# Refining a Minibinder Against an AraC Family Regulator

The target is an AraC family transcriptional regulator from Actinomycetes, or possibly one domain of it.

Target sequence: MLTYAITMRELTTQPTAVVRTEVTAEDMPGWLTIAYHAVLEYLRNYGAHPTGPPFALFRFLGDTVAVEAGFPVYREIEGDGFVEPSTLPGGPAAVTTHLGRYEDLEAAYRAVREWVAAHGYQSAGPQWEVYYTDPTAEANPERWRTDVVLPCRPAGGRE

Starting minibinder, 63 residues: MKKLYGNKEIGEFRAKAISLAFEFARNGFRDLEEIERKKRSAMKPSKSNEEALKEYLEYLRRK

The predicted pose of the binder on its target:
Amino acid sequence: MLTYAITMRELTTQPTAVVRTEVTAEDMPGWLTIAYHAVLEYLRNYGAHPTGPPFALFRFLGDTVAVEAGFPVYREIEGDGFVEPSTLPGGPAAVTTHLGRYEDLEAAYRAVREWVAAHGYQSAGPQWEVYYTDPTAEANPERWRTDVVLPCRPAGGRE
Amino acid sequence: MKKLYGNKEIGEFRAKAISLAFEFARNGFRDLEEIERKKRSAMKPSKSNEEALKEYLEYLRRK
């Protein structure tokens, strides 16, 4: 039984260091390895470190997906043209925790979007995933934690 | 559009990529041959993946 507890949160704007690309779903995992390594190498070379787990933000573009992937940081980075400064938006967001394999995340997103619509909200931006569990360190996939975040705003208002 | 989800093979490659992110965060960076080998283990073979990895290794060499 897949049941998601959705919480409305007021987020603070979060500086991030990211790599951006547009790829097919099939090639996306390979790009994630490039993105995360590039961000970590950049941060190390500038005497910084991530302040939280890796994340990936997606915009679906039909046959491809635009991916923004990286790590939260304490303060805005300068970047080097490949690794770029970015932010995760502050404000209201619907959040849920998915326990399970990554291919099953669609159920979490569907639950969040249905909840948002049912509670008088609408989407206010792209969704993202935050990966709390190292799959190599946790042999039971049902214990892999991914948080799903959807920025939202009140429906029916001028925004 | 939703091909990112519902595919077990893609999910398994995602798990490997995320595991490598944690490994890189813990252990730092390795020589270019080791970096290439580890990244190939998380990539499905394709022309675009080969091109991306090649360009990234060149980026690292310029550093």
């Amino acid at each position: 039984m897949l049941t998601y507890a959705i919480t409305m949160r007021e987020l603070t704007t979060q500086p991030t260091a990211v790599v951006r690309t547009e790829v097919t779903a099939e090639d996306m995992p390979g790009w994630l390895t490039i993105a995360y390594h590039a961000v970590l190498e950049y941060l190390r070379n500038y005497g910084a470190h991530p302040t939280g787990p890796p994340f990936a933000l997606f915009r679906f573009l039909g046959d491809t997906v635009a991916v923004e992937a990286g790590f939260p940081v304490y303060r805005e980075i300068e970047g080097d043209g490949f690794v770029e400064p970015s932010t995760l938006p502050g404000g209201p967001a619907a959040v849920t925790t998915h326990l399970g394999r990554y291919e099953d995340l669609e159920a979490a997103y569907r639950a969040v979007r249905e909840w948002v619509a049912a509670h008088g909200y609408q989407s206010a931006g792209p969704q993202w995933e935050v990966y709390y569990t190292d799959p190599t360190a946790e042999a039971n996939p049902e214990r892999w934690r991914t948080d799903v975040v959807l920025p939202c705003r009140p429906a029916g208002g001028r925004e | 559009m939703k091909k990112l989800y519902g595919n077990k093979e893609i999910g398994e490659f995602r798990a490997k990529a995320i595991s490598l992110a944690f490994e890189f965060a813990r252990n730092g960076f390795r020589d270019l041959e080791e970096i290439e080998r580890k990244k190939r283990s998380a990539m499905k073979p394709s022309k675009s993946n080969e091109e991306a990895l090649k360009e990234y290794l060149e980026y690292l060499r310029r550093k």

The site includes a helical stretch of the target from Ala25 to Arg44, a region around Tyr102 and Glu129, the segment from Tyr131 to Thr136, and a loop bearing Asp80 and Phe82. All structures and binding effects described here are computed, not measured. Each trial modifies the running best, initially the starting design, and only improvements carry forward.

1. Our model estimates that K63R does not appreciably change binding. At the binder's C-terminus, arginine keeps lysine's positive charge and its salt bridge to target Asp80.

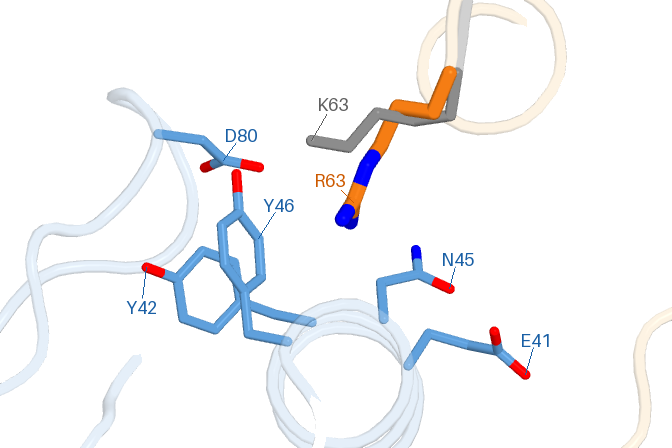
K63R is shown with the old side chain in gray, the new in orange, and target residues, including Glu41, Asn45 and Asp80, in blue. Each close-up shows one of several predicted models, with close polar atoms joined by dashes; the description keeps to bonds found in a majority of the models.

2. Here K8Y with Y56L sharply lowers predicted binding. Originally, Lys8 in the binder's first helix rests against target Glu103, while Tyr56 in its third helix meets target Ile34, His37, Ala38 and Phe82. The variant cannot be placed reliably on the target, so its contacts offer no explanation.

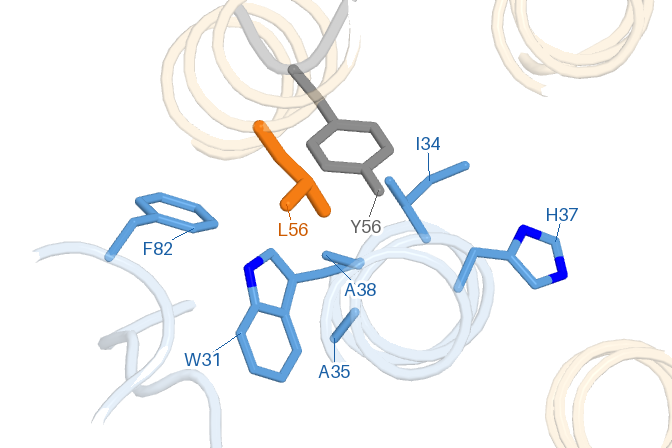
Y56L is shown with target Ile34, His37, Ala38 and Phe82.

3. In the presence of Y56L alone, modelled binding appears unaffected. Leucine gives up the tyrosine's packing and its hydrogen bonds to target His37 and Ala38, so these seem dispensable. The preceding loss therefore probably involves K8Y, alone or in combination.

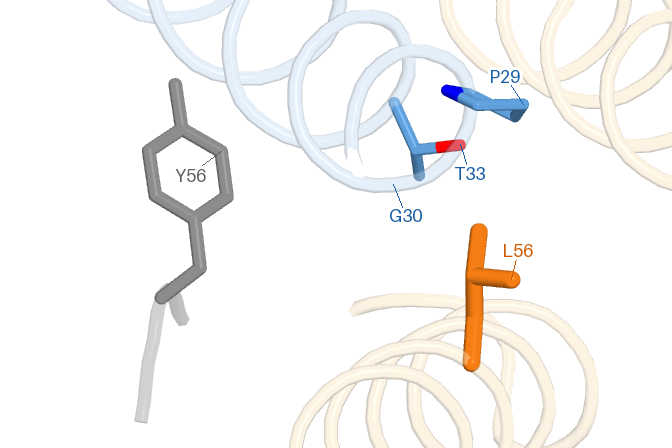
Y56L is shown with target Pro29, Gly30 and Thr33, the old binder superimposed on the new pose.

4. Predicted binding by the F13L and S48E variant surpasses that of the running best. Leucine in the first helix retains phenylalanine's contact with target Pro29, while glutamate in the third replaces a hydrogen bond to target Asp27 with a normally unfavorable pairing of like charges. Binder Ala17 and Ala42 now meet target Thr33, which may compensate. Neither mutation can be credited separately, and both carry forward.

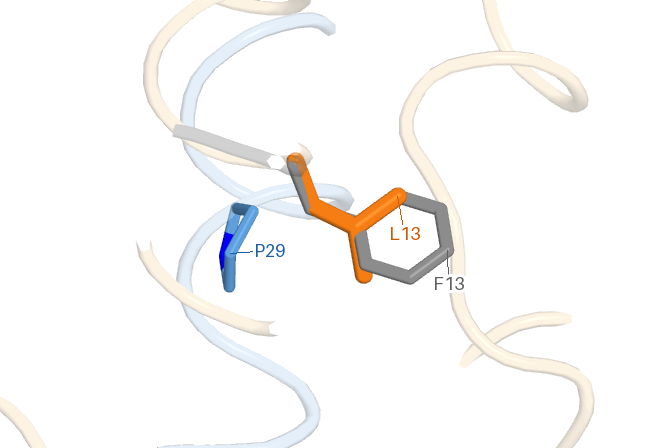
F13L is shown beside target Pro29.

5. With S19Y and Y56H, the modelled association seems to deteriorate greatly. Tyrosine in the first helix lies against target Pro135 and Thr136 but loses serine's hydrogen bonds to Asp134 and Thr136. Binder His56 still bonds to target His37. Since position 56 tolerates leucine, suspicion falls on S19Y, although it is not isolated.

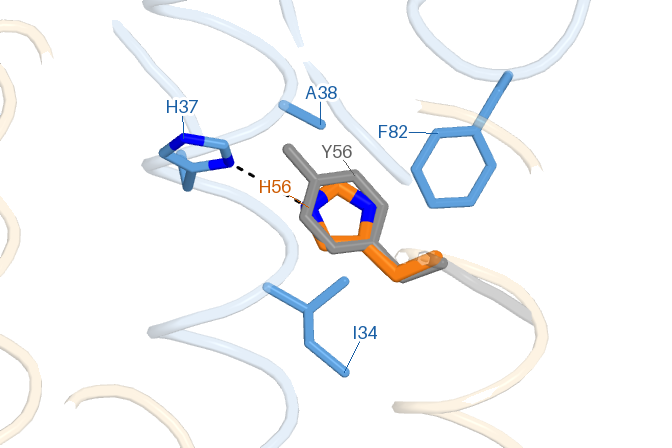
Y56H is shown with target Ile34, His37, Ala38 and Phe82.

6. Our model estimates that R14Y with F22N, both in the first helix, leaves binding about the same. Binder Tyr14 replaces arginine's salt bridge to target Glu129 with a hydrogen bond and still bonds to target Tyr131. Binder Asn22 contacts only target Asp134, where phenylalanine also reaches Pro54, Tyr132 and Thr133. Both mutations may be neutral, or their effects may cancel.

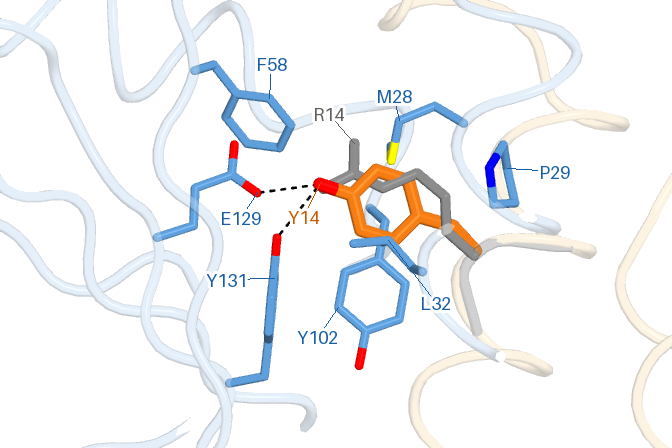
R14Y is shown with target Met28, Leu32, Tyr102, Glu129 and Tyr131.

7. Here L60K lowers predicted binding. Either side chain reaches from the third helix to target His37, but a charged group may suit that ring less well than a nonpolar one. Binder Ser46 and Tyr56 also lose hydrogen bonds to target Asp27 and Ala38, respectively.

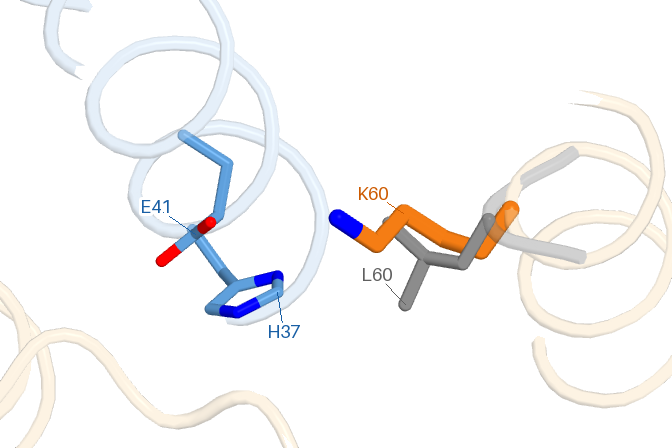
L60K is shown with target His37 and Glu41.

8. In the presence of G11Y and F24L, both in the first helix, computed binding appears greatly diminished. Leucine preserves the contact with target His37, and tyrosine presses against target Tyr102 and Glu103, which glycine only grazes. Binder Leu4 loses its hold on target Ala25, Met28 and Phe58. Bulk at position 11 may displace the binder's N-terminal loop, though F24L could also contribute.

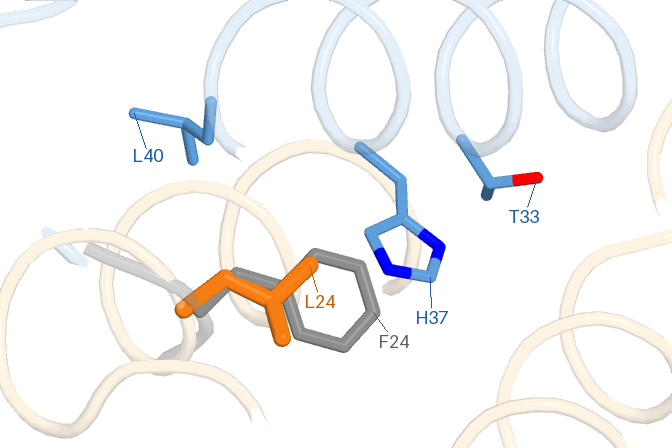
F24L is shown with target Thr33, His37 and Leu40.

9. Predicted binding by the F22Y and E23D variant exceeds that of the running best. Binder Tyr22 keeps an aromatic ring against target Pro54, Thr133 and Asp134 and adds hydrogen bonds to the backbone of target Tyr131 and Tyr132. Its helical neighbor at position 23 makes no lasting contact before or after, so the new hydroxyl is the likelier, though unproven, cause. Both mutations carry forward.

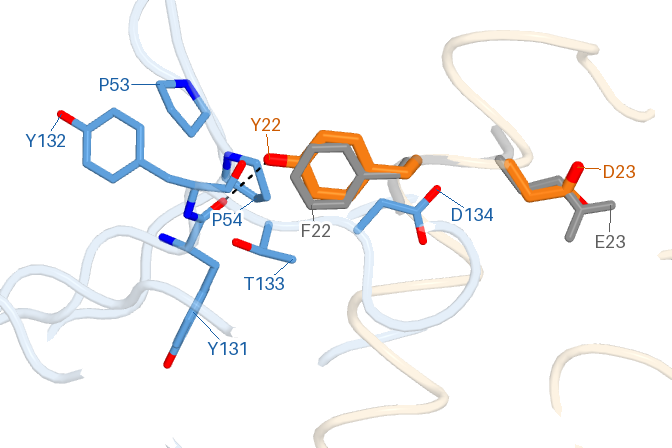
F22Y and E23D are shown with target Pro54 and Tyr131 through Asp134.

10. With K63R, now on the updated running best, the modelled association seems to hold. Once again, either positive side chain pairs with target Asp80, and lysine stays.

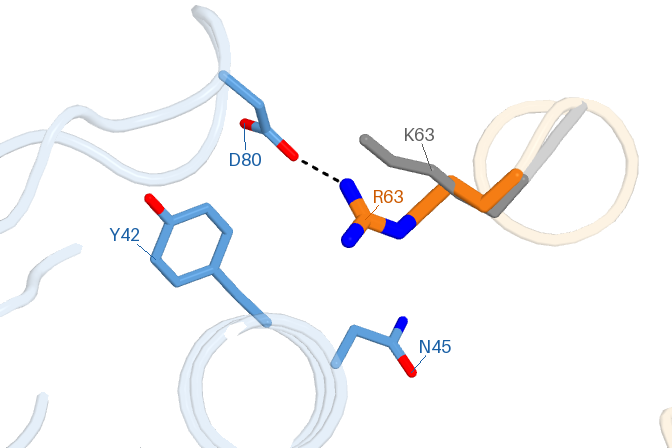
K63R is shown with target Tyr42, Asn45 and Asp80.

11. Our model estimates that Y59F with K63L greatly diminishes binding. The binder's C-terminal end loses both the hydroxyl and the charge that engage target Asp80. Phenylalanine leaves target Asp80 and Phe82 for Pro50 and Gly52, and leucine finds no stable partner, suggesting that polar contacts help position the third helix.

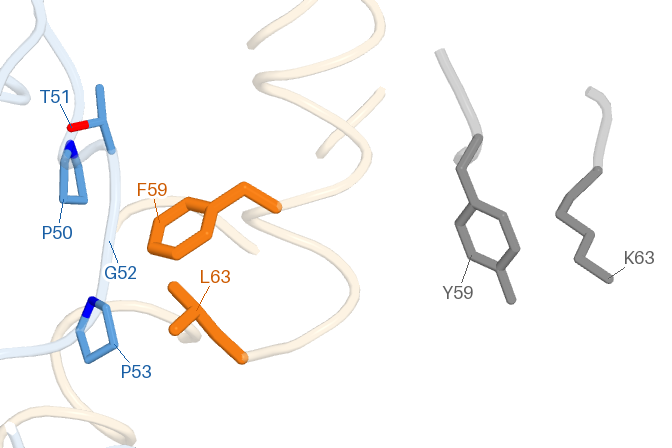
Y59F and K63L are shown with target Pro50 through Pro53, the old binder superimposed on the new pose.

12. Here Y59R lowers predicted binding steeply. Although arginine could in principle pair with target Asp80, it scarcely reaches either Asp80 or Phe82. This position seems to depend on tyrosine's combination of a ring for packing and a hydroxyl for hydrogen bonding.

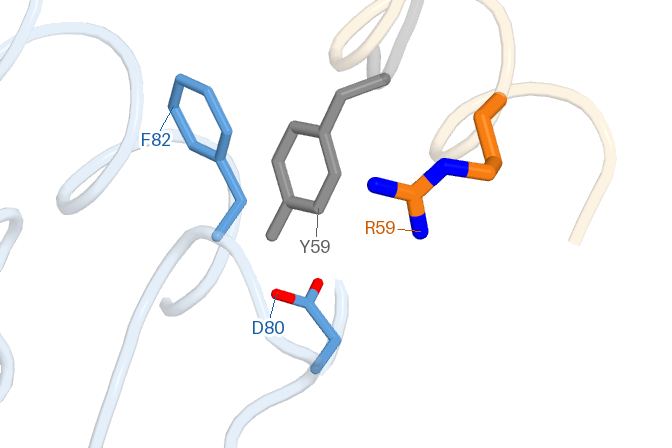
Y59R is shown with target Asp80 and Phe82, the old binder overlaid on the new pose.

13. In the presence of M1H and K63L, modelled binding appears diminished. At the N-terminus, histidine settles against target Phe60, whereas methionine only brushes target Glu106. At the C-terminus, leucine forfeits the salt bridge to target Asp80. K63L has now appeared twice in poorer variants, but its own effect is not isolated.

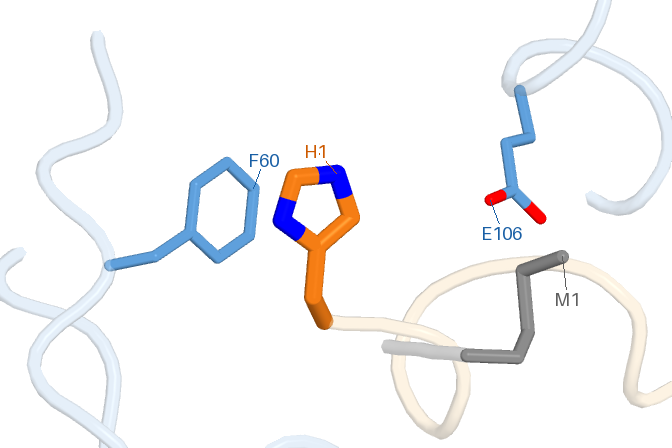
M1H is shown with target Phe60 and Glu106, the old binder overlaid on the new pose.

14. Predicted binding by the A21W and F29N variant falls far behind that of the running best. Tryptophan in the first helix extends beyond alanine's partner, target Tyr36, to Leu40, Pro54 and Phe71. Meanwhile, binder Ala17, Tyr22 and Ala25 lose contacts, suggesting that the large ring wedges the helix away. Binder loop position 29 makes only glancing contact either way, though it may share the blame.

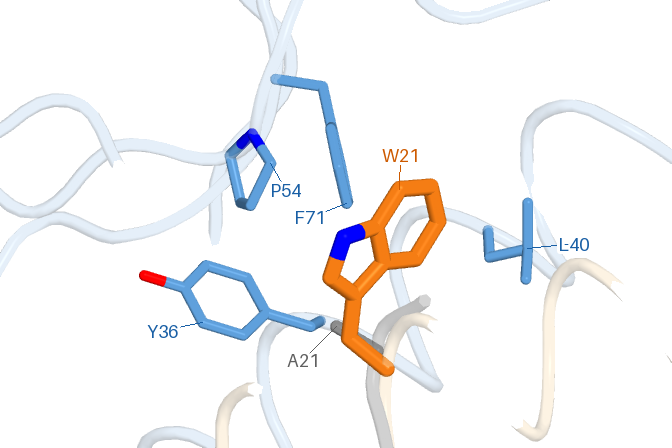
A21W is shown with target Tyr36, Leu40, Pro54 and Phe71.

15. With K39L, the modelled association seems to improve. Leucine in the second helix gives up lysine's hydrogen bonds to target Thr33 and its contact with His37, but still lies against Thr33 and Ile34. Binder Leu20 and Phe24 also close onto target Thr33. A nonpolar side chain plausibly covers this patch without the cost of partly burying a charge. K39L carries forward.

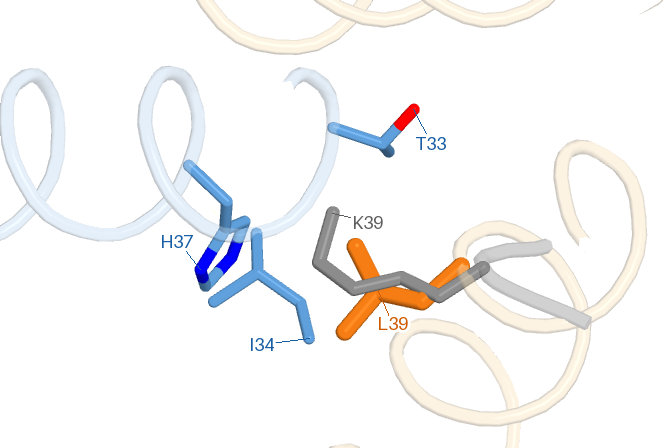
K39L is shown with target Thr33, Ile34 and His37.

16. Our model estimates that A17S leaves binding essentially unchanged. Alanine in the first helix touches target Thr33, while serine hydrogen bonds to it and to the target's Pro29 backbone, and also meets Leu32. The new bonds may merely repay the cost of stripping water from the hydroxyl.

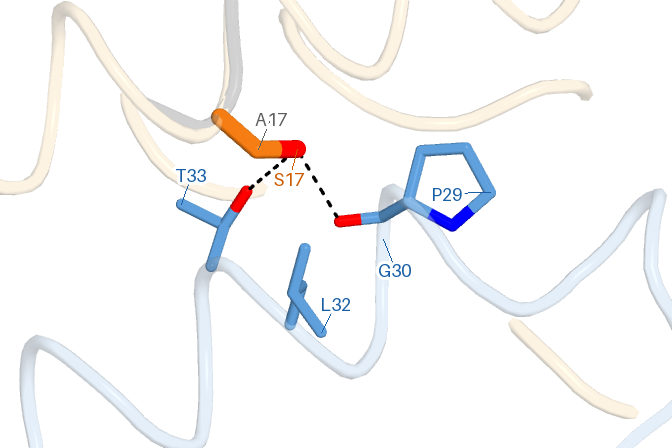
A17S is shown with target Pro29, Gly30, Leu32 and Thr33.

17. Here Y22W with K63Q keeps predicted binding steady. Tryptophan extends the aromatic packing to target Pro53 and bonds to the backbone of target Thr133 instead of Tyr131 and Tyr132. Glutamine loses the salt bridge to target Asp80, so that bridge is either dispensable or offset by the tryptophan.

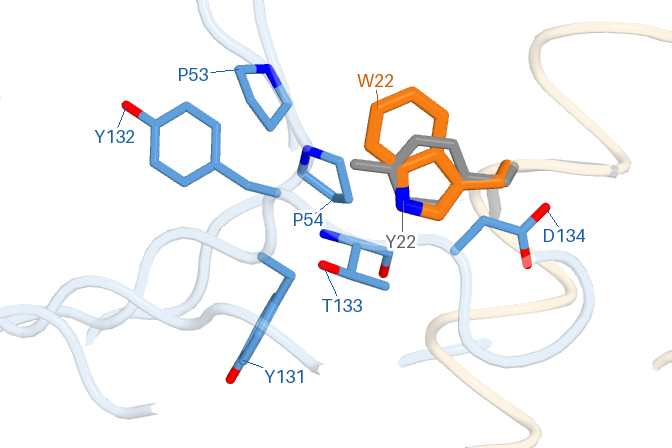
Y22W is shown with target Pro53, Pro54 and Tyr131 through Asp134.

The best design carries F13L, F22Y, E23D, K39L and S48E. It is predicted to bind far better than the starting design, and its interface is modelled with confidence.

Final sequence: MKKLYGNKEIGELRAKAISLAYDFARNGFRDLEEIERKLRSAMKPSKENEEALKEYLEYLRRK

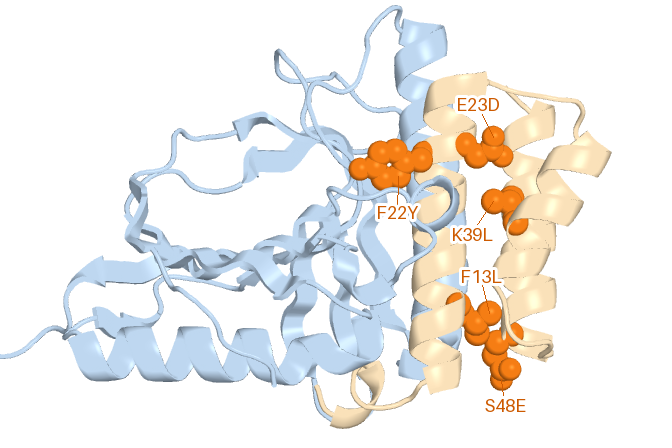
The final complex is shown with the target in pale blue, the binder in pale orange, and side chains that differ from the start as orange spheres.

The predictions favor a binder whose first helix carries much of the interface. Binder Arg14 pairs with target Glu129, Ile18 lies against target Tyr102 and Tyr131, and position 22 suits an aromatic ring that can hydrogen bond to the target backbone. Ahead of this helix, binder Leu4 covers target Met28, Phe58 and Phe60, and binder Tyr5 bonds to target Glu129. Elsewhere, the predictions favor leucine over lysine at binder positions 39 and 60, facing target Thr33, Ile34 and His37, and tyrosine at position 59, facing target Asp80 and Phe82. Binder position 56 tolerates leucine, and position 63 accepts lysine, arginine or, alongside Y22W, glutamine.

The predictions discourage replacing binder Tyr59. With less certainty, because these mutations come in pairs, they also discourage large aromatic residues at binder positions 8, 11, 19 and 21, and leucine at 63. Added contacts alone do not ensure better predicted binding, particularly when neighboring residues lose theirs.